Interviewer: What is the target, and where does the binder sit?

Designer: It is a DUF3630 domain-containing protein from Pseudoalteromonas phenolica. An antibody Fv is modelled against a site of helices and loops, where acidic and hydrophobic side chains lie together.

Interviewer: The target sequence is: MTQITFNTEFKFLQIAPDFFPEADEFSFWGQIFLNHNTISILETSEGADRHQIRFCWQGQNFNLNFEHYSDSLWISSEGIEAELLLEPLQLFLLSTFS

The starting Fv, numbered sequentially along each chain, is: VH: EVQLLESGPGLVKPSQTLSLTCTVSGGSLSSSSLYVSWIRQHPGKGLEWIGYISYSGSTDYNPSLKSRVAMSVDTSKNQFSLTLSSVTAADTAVYYCARERLSLRILDIWGQGTLVTVSS VL: DIQMTQSPSSLSASVGDRVTIACRASQSINKNVNWYQQKPGKAPKLLIYAANLLESGVPSRFSGSGSGTDFTLTISSVRPEDFATYFCQQILSTPYTFGQGTKVDIK

Modelled complex:
Amino acid sequence: MTQITFNTEFKFLQIAPDFFPEADEFSFWGQIFLNHNTISILETSEGADRHQIRFCWQGQNFNLNFEHYSDSLWISSEGIEAELLLEPLQLFLLSTFS
Amino acid sequence: EVQLLESGPGLVKPSQTLSLTCTVSGGSLSSSSLYVSWIRQHPGKGLEWIGYISYSGSTDYNPSLKSRVAMSVDTSKNQFSLTLSSVTAADTAVYYCARERLSLRILDIWGQGTLVTVSS
Amino acid sequence: DIQMTQSPSSLSASVGDRVTIACRASQSINKNVNWYQQKPGKAPKLLIYAANLLESGVPSRFSGSGSGTDFTLTISSVRPEDFATYFCQQILSTPYTFGQGTKVDIK
Repeated sequence: MTQITFNTEFKFLQIAPDFFPEADEFSFWGQIFLNHNTISILETSEGADRHQIRFCWQGQNFNLNFEHYSDSLWISSEGIEAELLLEPLQLFLLSTFS
Repeated sequence: EVQLLESGPGLVKPSQTLSLTCTVSGGSLSSSSLYVSWIRQHPGKGLEWIGYISYSGSTDYNPSLKSRVAMSVDTSKNQFSLTLSSVTAADTAVYYCARERLSLRILDIWGQGTLVTVSS
Repeated sequence: DIQMTQSPSSLSASVGDRVTIACRASQSINKNVNWYQQKPGKAPKLLIYAANLLESGVPSRFSGSGSGTDFTLTISSVRPEDFATYFCQQILSTPYTFGQGTKVDIK
């Protein structure tokens, strides 16, 4: 069961999947994770150690970030309006797991 | 490029144990996301998932077969094994092994399959 | 166990026809559905995952849709090489059950 935790201090969503994707799986994993009618994937960026999928939800932009060395997965927001949507986004994503 | 190949006897007598081996080549078995699934196909019944096994030996079996099935891995030979005990004619099928990418939940690479016939 | 029911069991189509295959789950599975193509004498091949995401190398004439209990596979303009049997599979929970298959014959 994938877990999503809202970090109130630094304003991001920490994501902990049951099976952490390998570096060559992150793009596919992210497309599956974000595969909802209300989410639009805008672009992807791939580096040696960090991958990012930029997406839109409810009119605001976010980034799904993957860092391989630390096995870290998190969603960050783009701007203050998006930041206010992080907790609603958490609840939406969690509701799709059942 | 990863390839899977099933092997084993094509004919098994009723009440005996069916034993199959899946040999994995062209890749590393040390990936933490590597699982091998076994699937069988009966004539006219379609596909049935038997279970999966990880490189570390963790397993999950179809409850309908759990009392008769066992899986194991030999990492020195890159081989995954399936046994099915107390076979009947109902176990006649083509048996496949497939790579499961568990983080993605897909069976993306399949072996060619091997027919096992249970007959006296 | 989650049951997957496909319809139709078989169909015939002419080259260029639009073909639609349905798959229904016995309970809501969100988008946890894969589709496979199997040609005679061959192993199944993954076409679509997560209900509507196309596997690499699969022609764009194939598409998937649906969420919840009702899913479809569509071939927008069928070609001779699409003669095969198609299976849906639920991946929400073990055992990962398959539909009974739909055989597509080209006229």

How firm is the evidence?

Designer: The structures and binding effects may be plausible, but all are computed rather than measured.

Interviewer: The first trial changes heavy serine 32 to arginine, serine 33 to threonine and serine 103 to alanine. What happens?

Designer: Predicted affinity rises, and all three edits are kept. In CDR-H1, heavy Arg32 turns a hydrogen bond with target Glu22 into a backbone hydrogen bond plus salt bridges to Glu22 and Asp71. Heavy Thr33 and Ala103 give up hydrogen bonds to target Glu25, though Ala103 still rests against target Phe19 and Pro21. Charge pairing may help, but no edit is isolated.

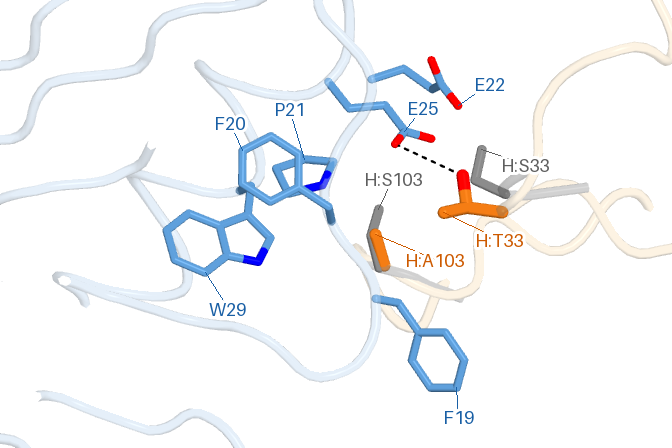
Heavy serine 103 to alanine and serine 33 to threonine, old side chains gray and new orange, with target residues including Phe19 and Glu25 blue. Each close-up shows one of several predicted models, with close polar atoms joined by dashes; the discussion ignores those that don't recur across predictions.

Interviewer: What about heavy leucine 102 to threonine and leucine 104 to histidine, with light serine 28 to arginine?

Designer: The calculation strongly disfavors them and finds no reliable pose. In CDR-H3, heavy Leu102 covers target Phe19, and Leu104 nestles among target Glu25, Phe28, Trp29 and Ile32. Light Ser28 only grazes target Ser98. Polar replacements probably suit the leucines' greasy surroundings poorly.

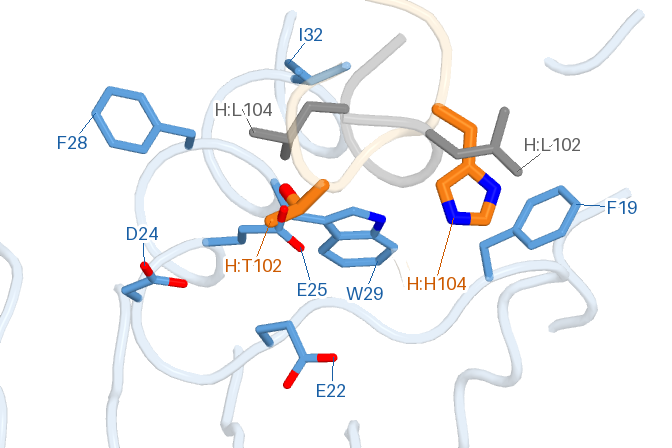
Heavy leucine 104 to histidine and leucine 102 to threonine, overlaid on the earlier pose, near target Phe19, Phe28 and Trp29.

Interviewer: And heavy arginine 32 to tyrosine alone?

Designer: Predicted affinity falls sharply, leaving the binder's placement uncertain. Neutral tyrosine cannot form arginine's salt bridges to target Glu22 and Asp71, which may explain the loss.

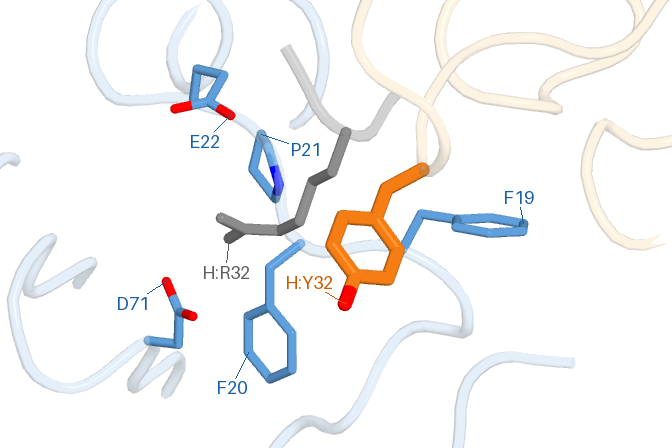
Heavy arginine 32 to tyrosine, near target Glu22 and Asp71.

Interviewer: How does light tyrosine 49 to glutamate fare?

Designer: It is far inferior by the score, with no dependable pose. This framework tyrosine lies against target Ile32. Glutamate removes the ring and brings negative charge toward an acidic target, both plausible costs.

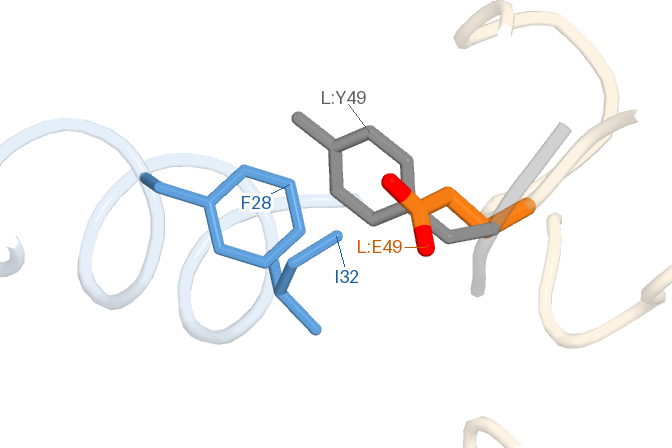
Light tyrosine 49 to glutamate, beside target Phe28 and Ile32.

Interviewer: Suppose heavy arginine 32 to tyrosine comes with light lysine 31 to histidine?

Designer: That pair is much less likely to bind, by the model, and has no clear placement. Light Lys31, in CDR-L1, hydrogen-bonds to the backbone of target Asn35. The tyrosine is already damaging alone, so histidine's share is unknown.

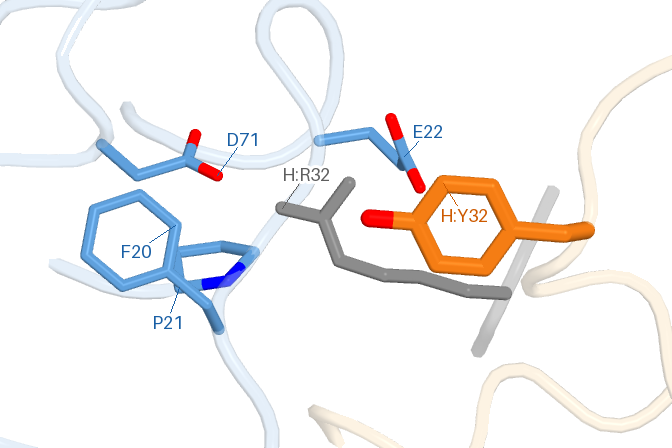
Heavy arginine 32 to tyrosine, superimposed on the earlier pose, near target Glu22 and Asp71.

Interviewer: What about heavy serine 31 to glycine with light asparagine 30 to glutamine?

Designer: The calculation favors this, making it the best design so far. Heavy Gly31 loses serine's hydrogen bond to target Glu22. Light Gln30 trades a hydrogen bond to the backbone of target Thr96 for packing against Phe97. Glutamine's reach or glycine's flexibility could be responsible.

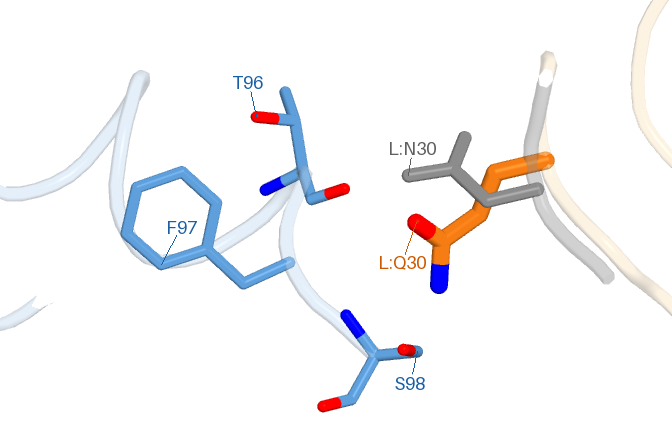
Light asparagine 30 to glutamine, beside target Thr96 and Phe97.

Interviewer: And heavy glycine 31 to tyrosine with alanine 103 to asparagine?

Designer: They are predicted to weaken binding greatly, and no trustworthy pose emerges. Heavy Gly31 only brushes target Glu22, while Ala103 sits against target Phe19 and Pro21. Either larger residue might crowd the interface, and asparagine's amide may suit those nonpolar rings poorly.

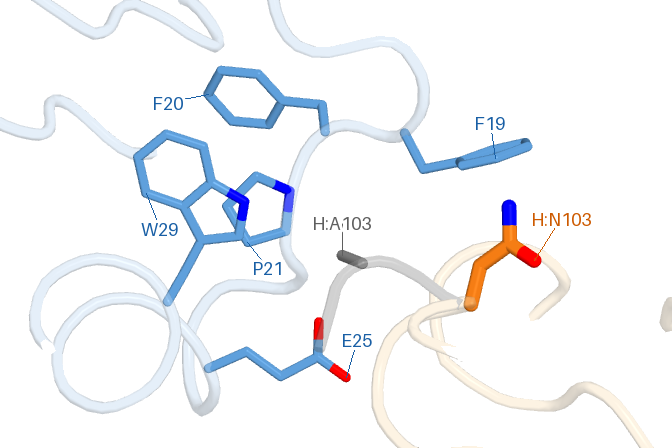
Heavy alanine 103 to asparagine, overlaid on the earlier pose, near target Phe19 and Pro21.

Interviewer: What does heavy leucine 104 to methionine do?

Designer: Predicted affinity falls steeply, and the pose becomes uncertain. Both residues are hydrophobic, so the surface around target Phe28, Trp29 and Ile32 seems to prefer leucine's branched shape to a longer, flexible chain.

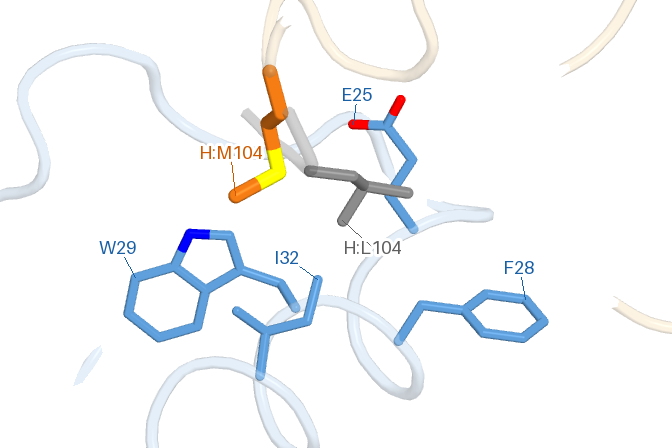
Heavy leucine 104 to methionine, placed on the earlier pose, among target Phe28, Trp29 and Ile32.

Interviewer: How about heavy arginine 32 to glutamine with light alanine 50 to arginine?

Designer: By the score they are far inferior, without a convincing pose. Heavy Arg32 has a backbone hydrogen bond with target Glu22 at this stage. Light Ala50, in CDR-L2, touches target Ile32 and makes a backbone hydrogen bond with Asn35. Lost charge at the first position or added bulk at the second could matter.

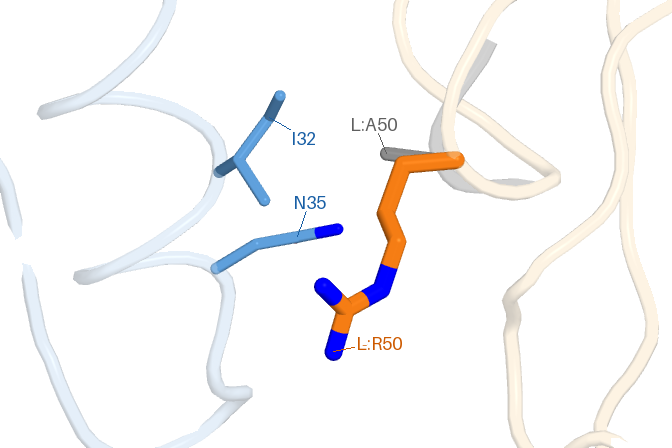
Light alanine 50 to arginine, beside target Ile32 and Asn35.

Interviewer: And heavy threonine 33 to histidine and alanine 103 to tyrosine, plus light lysine 31 to histidine?

Designer: The model finds binding much less likely and cannot place the binder reliably. Heavy Thr33 by now packs against target Phe19 and hydrogen-bonds to Glu22, and heavy Ala103 also meets Phe19. Two new rings may overcrowd that spot, while light Lys31's bond to target Asn35 is also at risk.

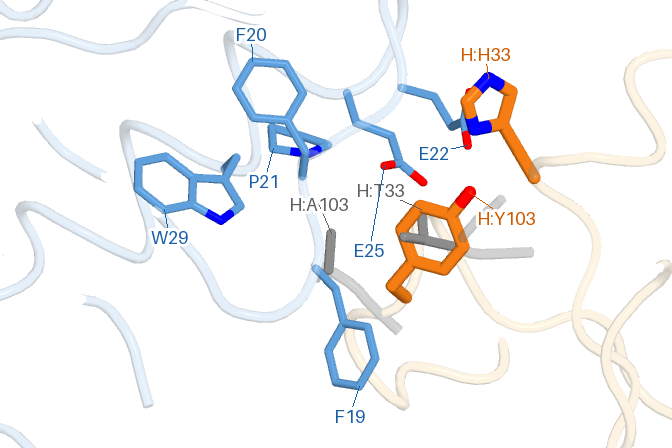
Heavy alanine 103 to tyrosine and threonine 33 to histidine, overlaid on the earlier pose, near target Phe19 and Glu22.

Interviewer: What follows from heavy leucine 34 to threonine and leucine 104 to valine, with light leucine 92 to methionine?

Designer: They are strongly disfavored by the calculation. Heavy Val104 keeps leucine's partners, heavy position 34 loses only glancing contacts, and light position 92 has no steady contact either way. Light Tyr49 even gains packing against target Phe28. Valine may fill the space less well, but the contacts don't explain the drop.

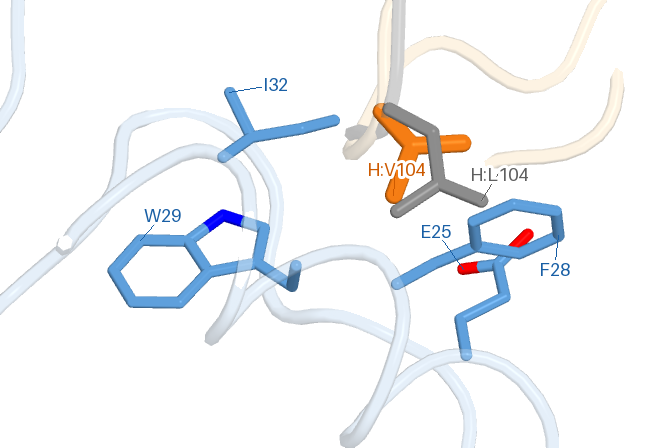
Heavy leucine 104 to valine, among target Phe28, Trp29 and Ile32.

Interviewer: What does heavy leucine 102 to methionine do?

Designer: It is predicted to strengthen binding and is carried forward. Methionine still lies against target Phe19, and heavy Tyr35 now joins it. Its flexibility may improve packing around that ring, apparently outweighing the loss of heavy Arg32's backbone hydrogen bond to target Glu22 and heavy Arg101's salt bridge to target Asp24.

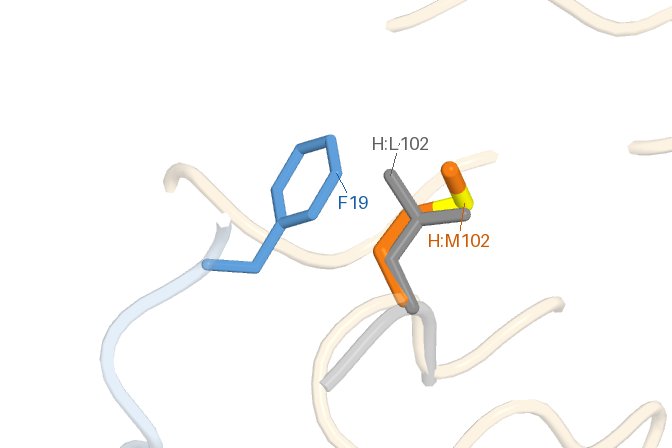
Heavy leucine 102 to methionine, beside target Phe19.

Interviewer: And light alanine 50 to valine?

Designer: Predicted affinity falls a long way. Contacts with target Ile32 and Asn35 persist, and light Gln30 gains a hydrogen bond to the backbone of target Thr96, so the contacts offer no explanation. Perhaps valine's branch strains a close fit.

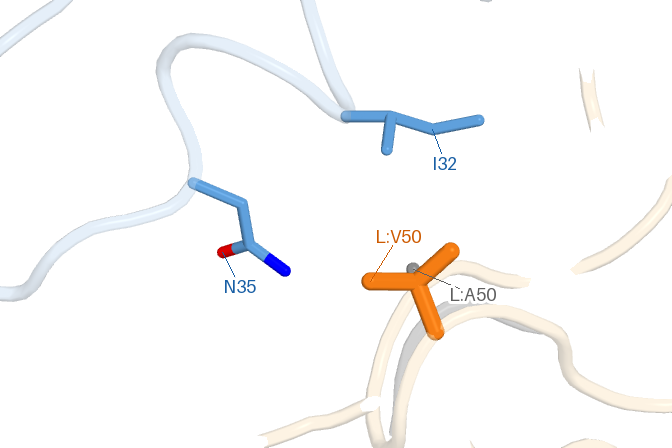
Light alanine 50 to valine, near target Ile32 and Asn35.

Interviewer: What about returning heavy methionine 102 to leucine while changing leucine 104 to isoleucine?

Designer: That is inferior by the score to the best design so far. Both positions keep their partners, but heavy Tyr35 leaves target Phe19, while heavy Arg32 and Thr33 gain hydrogen bonds to target Glu22. Undoing the methionine could account for it, so isoleucine's effect is unclear.

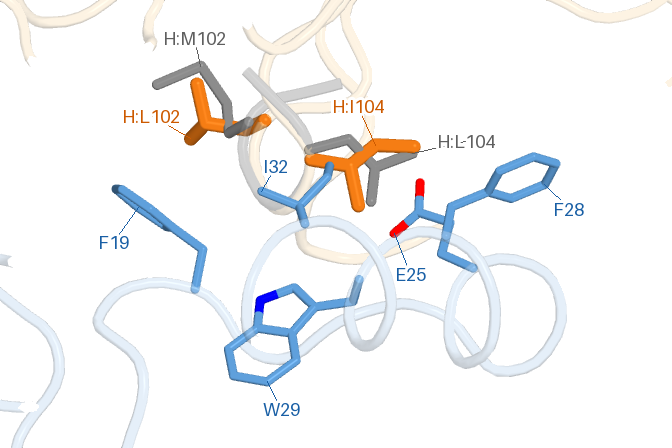
Heavy leucine 104 to isoleucine and methionine 102 to leucine, near target Phe19, Phe28 and Trp29.

Interviewer: How do heavy serine 58 to threonine, light glutamine 30 to asparagine and light glutamate 55 to phenylalanine fare?

Designer: Predicted affinity is about unchanged, and none is kept. Light Asn30 exchanges packing against target Phe97 for the hydrogen bond to Thr96's backbone. The other two positions make no lasting target contact, before or after.

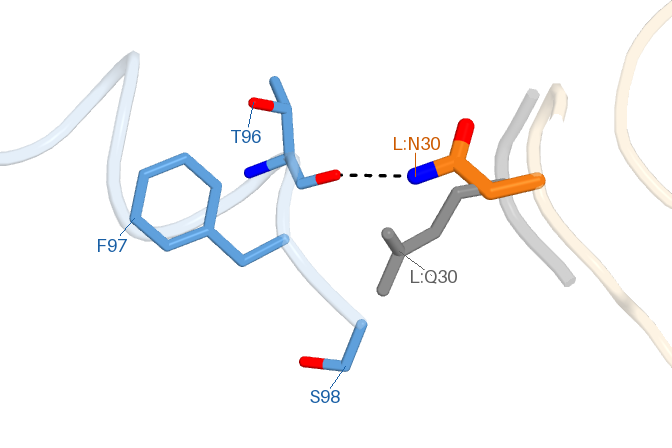
Light glutamine 30 to asparagine, beside target Thr96 and Phe97.

Interviewer: And heavy leucine 34 to phenylalanine with light asparagine 52 to arginine?

Designer: The pair is predicted to weaken binding. Heavy position 34 still only skims the target. Light Arg52 keeps the hydrogen bond to target Asn35 and adds packing there, but light Leu53 loses its own contact with Asn35. Arginine may displace its neighbor, though either edit could be responsible.

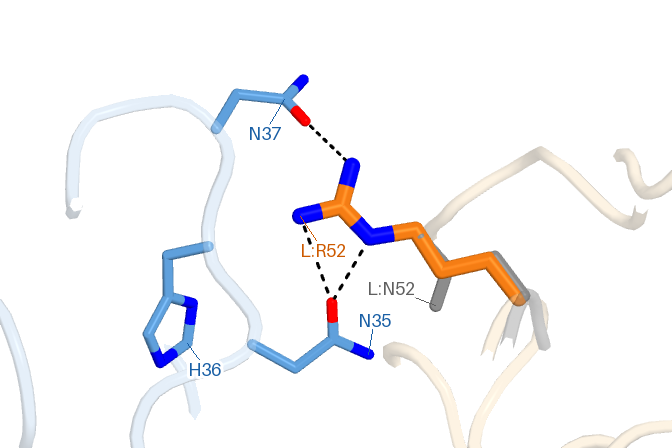
Light asparagine 52 to arginine, near target Asn35, His36 and Asn37.

Interviewer: What about light isoleucine 29 to valine with glutamine 30 to asparagine?

Designer: They are about level by the score, so the best design so far stands. Neither residue at light position 29 steadily touches the target, and light Asn30 again swaps target Phe97 for Thr96, seemingly an even trade.

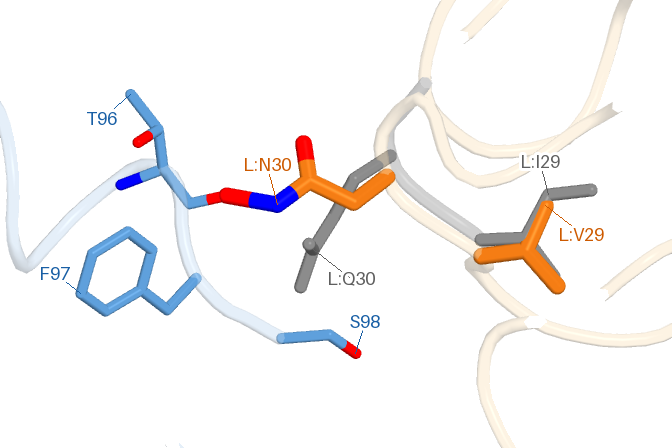
Light glutamine 30 to asparagine and isoleucine 29 to valine, with target Thr96 and Phe97.

Interviewer: And light glutamine 30 to asparagine, glutamate 55 to phenylalanine and serine 93 to glutamate?

Designer: The calculation shows no real preference, and the edits are dropped. Light Asn30 makes the same swap, while light positions 55 and 93 remain without steady target contacts. These repeated ties caution against crediting glutamine for the earlier gain.

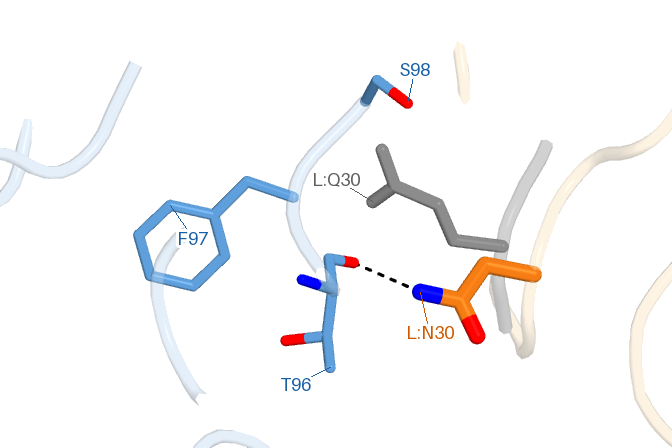
Light glutamine 30 to asparagine, near target Thr96, Phe97 and Ser98.

Interviewer: Which design is best overall?

Designer: The one carrying heavy Gly31, Arg32, Thr33, Met102 and Ala103 with light Gln30. It is far superior to the start by the score, and its interface is confidently predicted. Its sequence is: VH: EVQLLESGPGLVKPSQTLSLTCTVSGGSLSGRTLYVSWIRQHPGKGLEWIGYISYSGSTDYNPSLKSRVAMSVDTSKNQFSLTLSSVTAADTAVYYCARERMALRILDIWGQGTLVTVSS VL: DIQMTQSPSSLSASVGDRVTIACRASQSIQKNVNWYQQKPGKAPKLLIYAANLLESGVPSRFSGSGSGTDFTLTISSVRPEDFATYFCQQILSTPYTFGQGTKVDIK

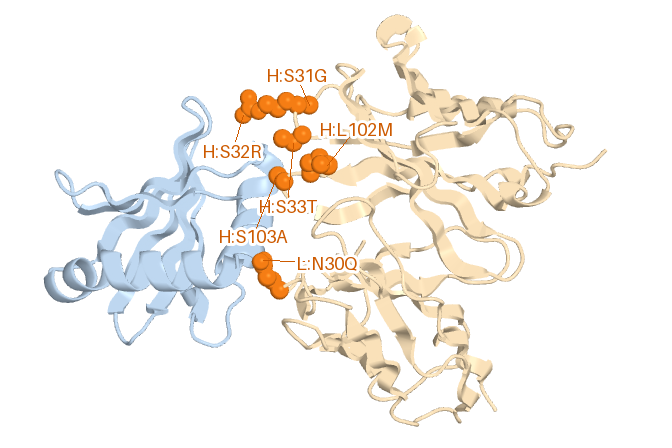
The final complex, target pale blue and binder pale orange, with side chains that differ from the start as orange spheres.

Interviewer: So what does this target want from a binder?

Designer: The predictions favor closely fitted hydrophobic packing flanked by positive charge. Heavy Leu104 meets target Phe28, Trp29 and Ile32, while heavy Met102, Tyr35 and the small Thr33 and Ala103 surround target Phe19. Heavy Arg32 and Arg101 pair with target Asp71 and Glu25, respectively. Light Tyr49, Ala50 and Leu53 cover target Ile32, and light Lys31 and Asn52 hydrogen-bond to target Asn35. Light position 30 appears to accept either amide.

Single edits argue against tyrosine at heavy 32, methionine at heavy 104, glutamate at light 49 and valine at light 50. Combined edits suggest, less firmly, avoiding polar replacements at heavy 102 and 104 and bulk at heavy 103. Above all, the predictions favor matching side-chain shape to each spot: flexible methionine beside target Phe19, but branched leucine against Phe28 and Trp29.